The binder covered a patch of a PAS domain-containing protein made up mostly of strands, bordered by a helix and by loops. The starting design was a helical minibinder of 63 residues.

Target sequence: MPNLSFAETGQKNSPIICDDAIVRVHRSGIIELWDDNAVQMFGFAAEEAIGKSLDLIIPEKLRERHWKGWSYVVEQGVTGFNSDRTLTVPALRRNGSQIVVVFNMDIIRNHSGNIDAIKVVFRDIRKQP

Starting binder sequence: SEEFPEEIRRIAEEMFERALREFPDESELFQEFKRVFNYFIRNGQPRAALNVLYQYREYIAAQ

Every structure and every effect on binding described here was computed, not measured.

The target's strands offered a largely nonpolar surface that included T88, P90, I99, V100 and V102, with basic residues such as K61, R65 and R123 around it. Binder helix 2 laid L29, E32, F33, V36 and F40 across these strands, while helix 3 supplied V52, Q55, E58 and Y59.

## Candidate 1: E32Q

Against the starting design, E32Q was predicted to make a better binder. The glutamate had rested against target I99 and V100. Glutamine kept both contacts and added a hydrogen bond to the backbone of V100. Its amide can donate a hydrogen bond, which a charged carboxylate cannot, and that probably suited the exposed strand backbone. Nearby, binder L29 gained target Q98 and V100, while binder V36 traded V100 for T88. This candidate became the current lead.

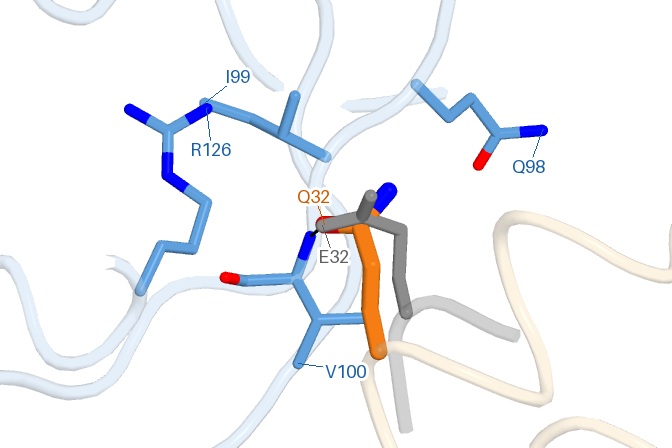
E32Q beside target Q98, I99, V100 and R126, with the old side chain gray, the new one orange and target residues blue. These views use one predicted model apiece and draw its polar contacts as dashes; the text follows the consensus of the predictions, so the two can differ.

## Candidate 2: L29E, R42K, A62M

The predicted outcome of L29E, R42K and A62M was a large loss of binding. No reliable pose emerged, so only the old contacts could be read. Binder L29 had sat against target P90, Q98 and V100, whereas R42 and A62 had only grazed the target. Putting a charge on that mostly nonpolar patch was the likeliest cause, though the swaps were not separated. None was kept.

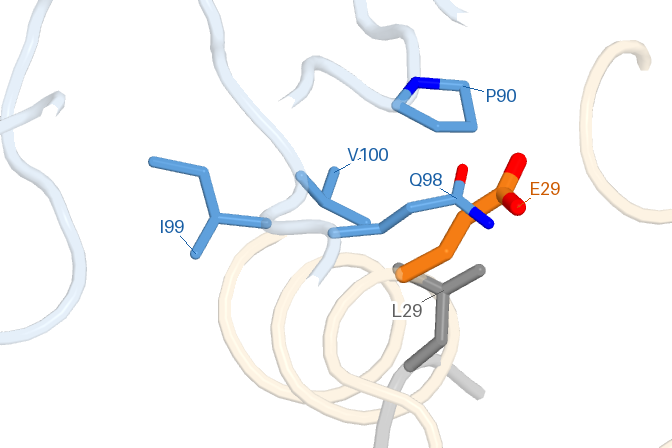
L29E laid onto the earlier design's pose, with target P90, Q98, I99 and V100.

## Candidate 3: V36I, F40S, N51L, V52T

On a quick pass, V36I, F40S, N51L and V52T seemed to hurt predicted binding badly. The binder could not be placed with confidence. In the current lead, V36 touched target T88, V102 and I125, F40 met V102, and V52 met T88, while N51 only brushed T86. Serine would remove a broad aromatic surface, threonine would add polarity, and isoleucine might crowd its site. Any of these could have contributed, and the lead stood.

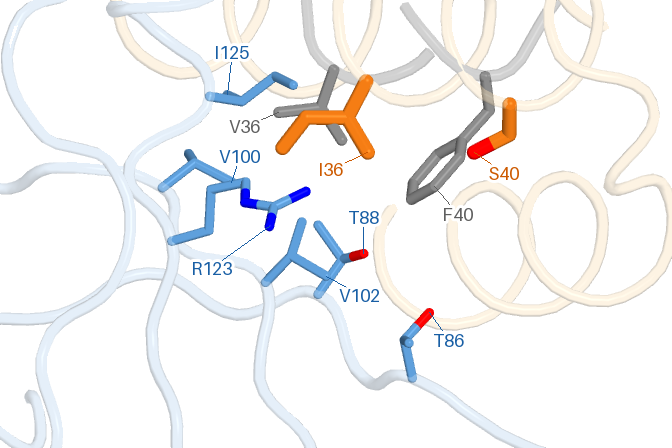
V36I and F40S with target T86, T88, V100, V102, R123 and I125.

## Candidate 4: L29M

The change was L29M, and the modelled hold on the target was neither tighter nor looser. Methionine kept the contacts with target Q98 and V100 but lost P90. Elsewhere, binder F40 reached target T86, and binder Y54 leaned on and hydrogen-bonded to target R65. In exchange, target T88 lost its contact with binder F33 and its backbone bond to binder Q55. A flexible nonpolar side chain of similar size thus appeared acceptable here, but L29 stayed.

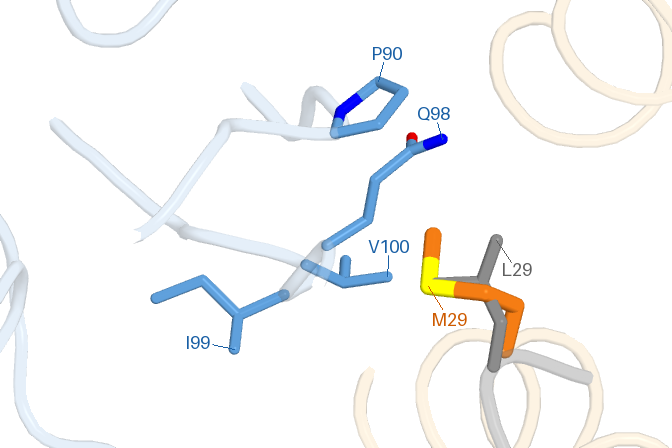
L29M with target P90, Q98, I99 and V100.

## Candidate 5: Q32W

The computed guess was that Q32W weakened binding severely. No trustworthy complex was obtained. Glutamine had fitted against target I99 and V100 while bonding to the V100 backbone. The large, rigid indole of tryptophan probably could neither fit that space nor reproduce the bond's geometry. The current lead kept Q32.

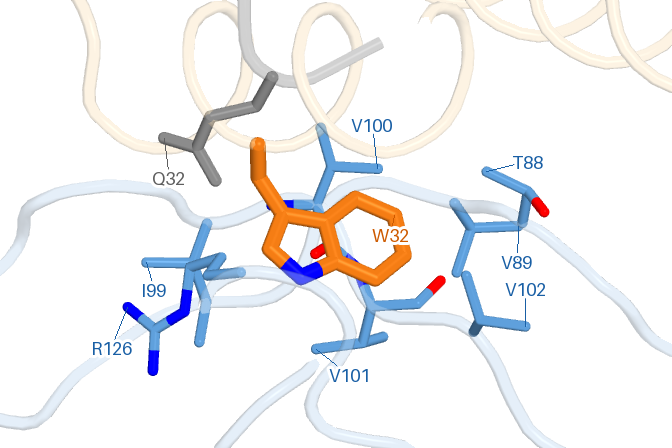
Q32W laid onto the earlier design's pose, with target residues including T88, I99, V100 and V102.

## Candidate 6: Q32T, Y39S, N51Y, E58L

Next came Q32T, Y39S, N51Y and E58L, which together greatly hurt predicted binding. They left no dependable pose. Threonine was probably too short to make the bond from binder Q32 to the target V100 backbone. Serine could hardly replace binder Y39, which had hydrogen-bonded to target R123 and lain against I125 and Q128. N51 and E58 had made only marginal contacts, although a bulky tyrosine at 51 might have clashed. No single swap could be blamed, and all were dropped.

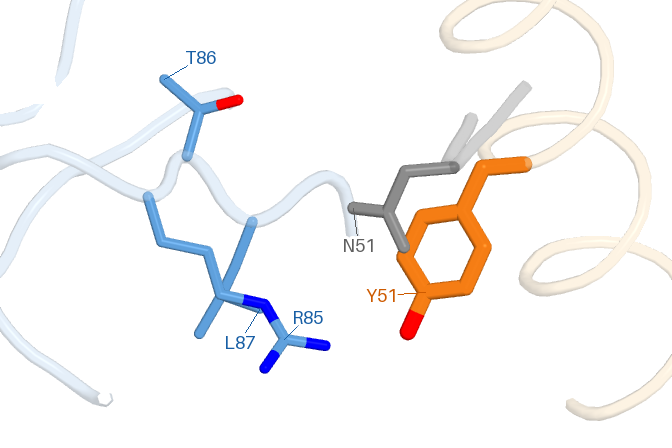
N51Y laid onto the earlier design's pose, with target R85, T86 and L87.

## Candidate 7: F33K

Against the current lead, F33K was predicted to leave a far poorer binder. The variant found no convincing position on the target. F33 had covered target T88, P90 and V100 in the middle of the interface. Lysine would remove the ring and bury a positive charge among residues unable to neutralize it, a plausible reason for so large an effect from one swap. F33 was retained.

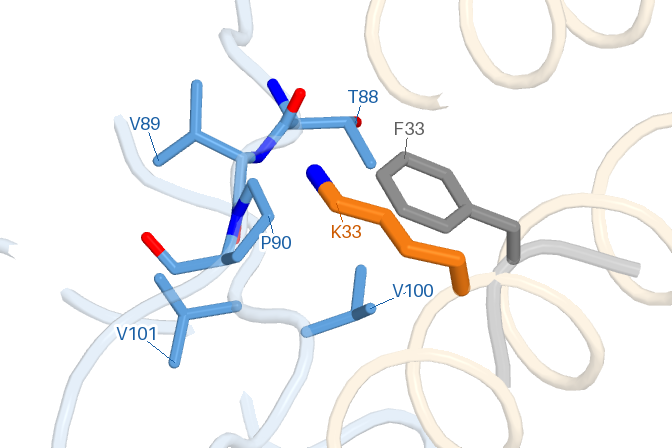
F33K laid onto the earlier design's pose, with target T88, V89, P90, V100 and V101.

## Candidate 8: E58I

The computed outcome of E58I was a gain in binding. E58 had formed a salt bridge with target R65 in the starting design, but in the current lead it hardly reached that residue. Isoleucine settled against R65, plausibly using the nonpolar stretch of the arginine side chain.

Binder N51 also gained contact with target L87 and a hydrogen bond to the T88 backbone. Binder Q55 lost its own bond to that backbone but met V89, and binder V36 left T88. The gain may therefore have reflected a wider adjustment of helix 3. The candidate became the current lead, carrying E32Q and E58I.

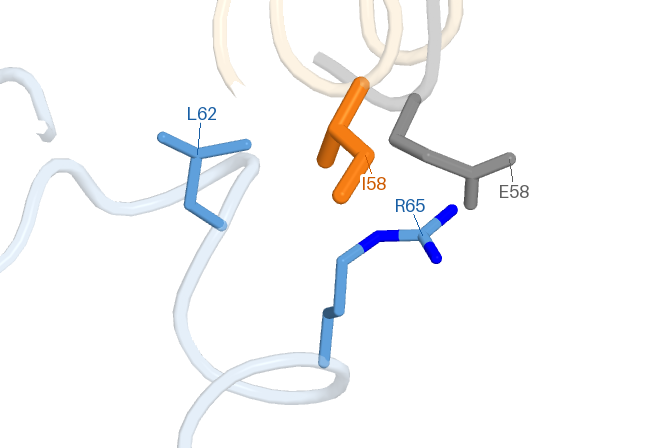
E58I with target L62 and R65.

## Candidate 9: Q31D, R47G, A48P, Y54Q

At a glance, Q31D, R47G, A48P and Y54Q seemed to help modelled binding. The only new contact was between binder P48 and target D84. Glycine at 47 gave up a faint touch on target N82, and positions 31 and 54 had no lasting contact before or after. Proline may have steadied the early part of helix 3, and a more negative binder may have suited the site's basic rim, but neither idea was tested alone. All four swaps joined the current lead.

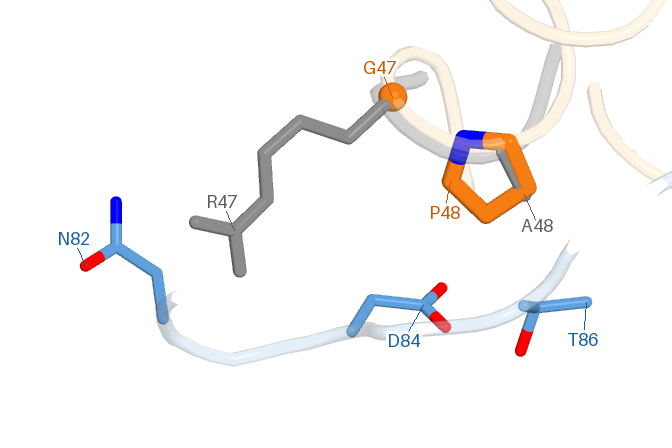
A48P and R47G with target N82, D84 and T86.

## Candidate 10: E7A

With E7A, the binder's predicted hold on the target stayed about the same. Position 7 lay on helix 1, away from the interface, and neither glutamate nor alanine engaged the target. That distance probably explained why removing the charge mattered so little. The swap was not carried forward.

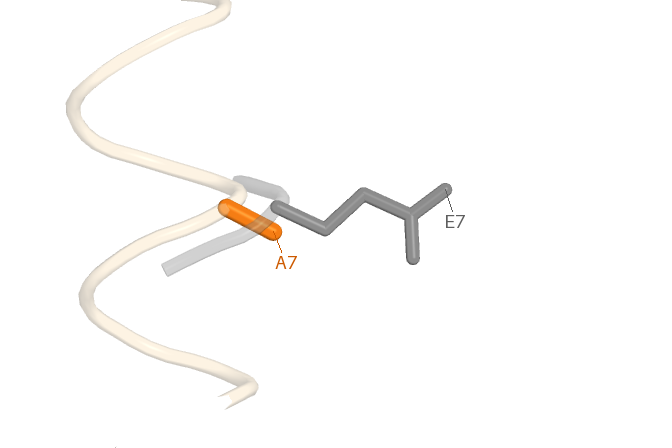
E7A, with no target residue close enough to be drawn.

## Candidate 11: L29H, Y39I, V52A

The expectation from the modelling was that L29H, Y39I and V52A weakened binding sharply. The binder's placement became uncertain. All three original residues had been in contact: L29 with target Q98 and V100, Y39 with R123, I125 and Q128, and V52 with T88. Histidine is more polar than leucine, isoleucine cannot make tyrosine's hydrogen bond to R123, and alanine would leave a gap over T88. These costs may have added up, and the current lead was unchanged.

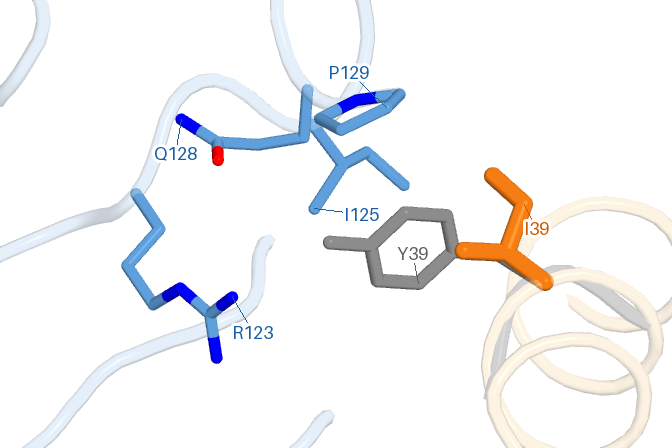
Y39I laid onto the earlier design's pose, with target R123, I125, Q128 and P129.

## Candidate 12: Y59R

As for Y59R, it hurt predicted binding. Like the tyrosine, arginine lay against target P90 and hydrogen-bonded to Q98, so the local contacts did not explain the result. Farther away, binder L29 lost target V100 and binder V36 lost V102. An aromatic ring may cover proline better, and a positive charge may be unwelcome near target K61, but both were only inferences. Y59 stayed.

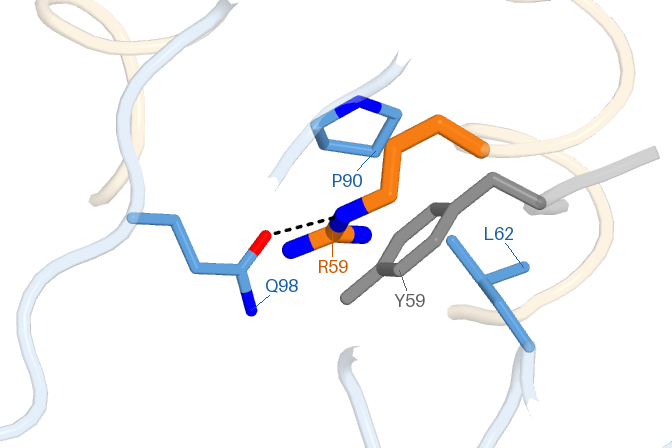
Y59R with target L62, P90 and Q98.

## Candidate 13: L29Y, F33V, Y59N

Compared with the current lead, L29Y, F33V and Y59N were predicted to give a much poorer binder. No credible pose was available to inspect. The three original side chains had together covered target P90, Q98 and V100. Valine and asparagine would strip two aromatic rings from around P90, while tyrosine would add bulk at 29. The result agreed with the earlier sensitivity of positions 33 and 59, without showing which swap mattered most. All three were discarded.

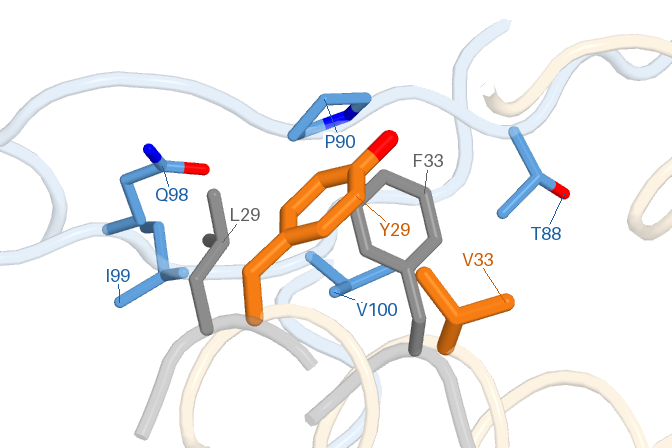
L29Y and F33V with target T88, P90, Q98, I99 and V100.

## Candidate 14: P5N

The outcome of P5N was no real change in computed binding. Neither residue at this helix 1 position made a stable contact with the target. Replacing proline frees the local backbone, but any such effect apparently did not reach the interface. The current lead kept P5.

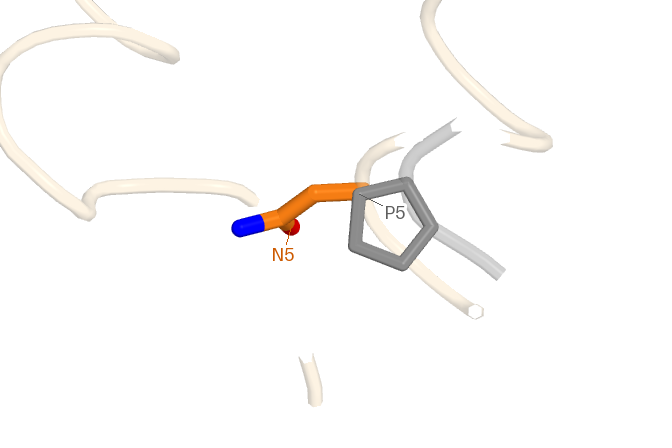
P5N, with no target residue near enough to be drawn.

## Candidate 15: E28D, Q55N, Q63N

A quick look at E28D, Q55N and Q63N suggested that they helped predicted binding. Each shortened a side chain by one methylene while preserving its chemistry. Binder Q55 had touched target T88 and V89, and N55 gave up V89 but restored a hydrogen bond to the T88 backbone. At the binder's tail, N63 hydrogen-bonded to target K61, which Q63 had only skimmed, and binder Y59 and A62 also closed against K61.

Position 28 remained out of steady contact. The new bonds offered a reasonable explanation, although no swap was isolated. All three entered the current lead.

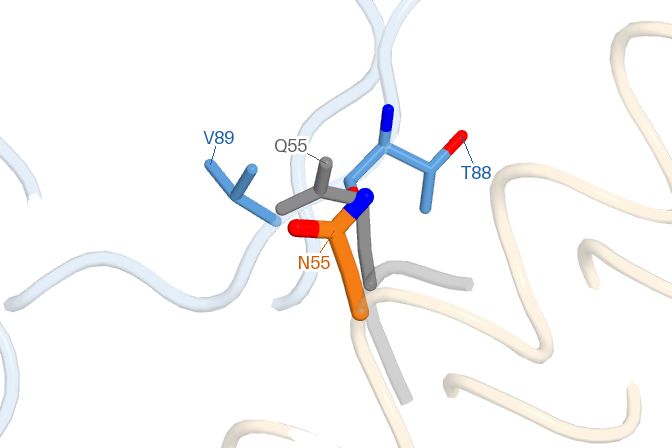
Q55N with target T88 and V89.

## Candidate 16: E26H

The change was E26H, and the predicted hold on the target was looser. In a binder loop, E26 had sat just within reach of target K61 and Q98, whereas histidine made no persistent contact. Binder Y59 and A62 both lost K61, although L29 gained target I99. The glutamate's negative charge may have helped keep the lysine near helix 3. The swap was rejected.

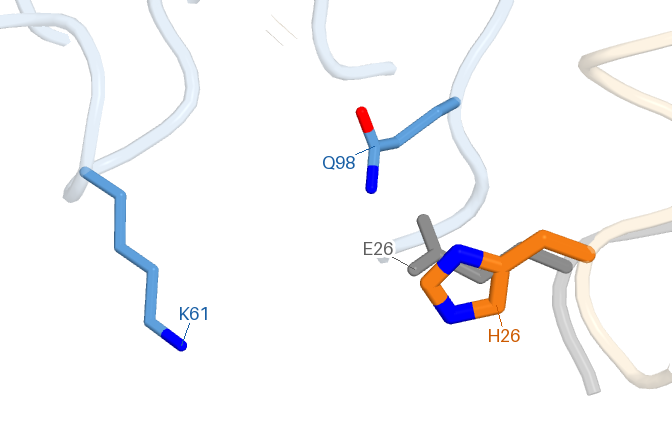
E26H with target K61 and Q98.

## The resulting design

Candidate 15 was the best design overall, with a confidently modelled interface and far better predicted binding than the start. It carried E28D, Q31D, E32Q, R47G, A48P, Y54Q, Q55N, E58I and Q63N.

Final binder sequence: SEEFPEEIRRIAEEMFERALREFPDESDLFDQFKRVFNYFIRNGQPGPALNVLQNYRIYIAAN

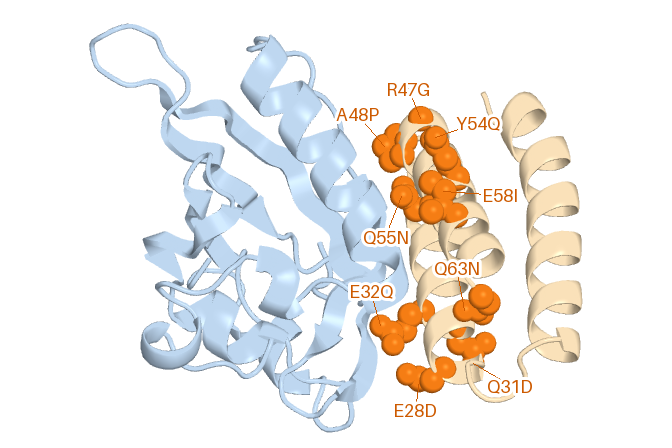
The whole final complex, with the target pale blue, the binder pale orange and side chains that differ from the start as orange spheres.

## What the predictions favored

The predictions favored a nonpolar face on binder helix 2: leucine or methionine at 29 by target Q98 and V100, and phenylalanine at 33 over P90 and V100. Binder V36, Y39 and F40, with V52 on helix 3, extended the cover to target V102, I125, T86 and T88, although these positions were changed only in groups. Helix 3 also did best with isoleucine at 58 against target R65 and tyrosine at 59 on P90.

Around that core, the favored designs used amides to reach the target's backbone, with Q32 bonding to Q98 and V100, and N51 and N55 to T88. Target K61 was best served by binder Y59, A62 and N63, with glutamate kept at 26.

The predictions argued against lysine at 33, tryptophan at 32, arginine at 59 and histidine at 26, and against combinations that made the central side chains smaller or more polar. The swaps tried on helix 1 made little difference.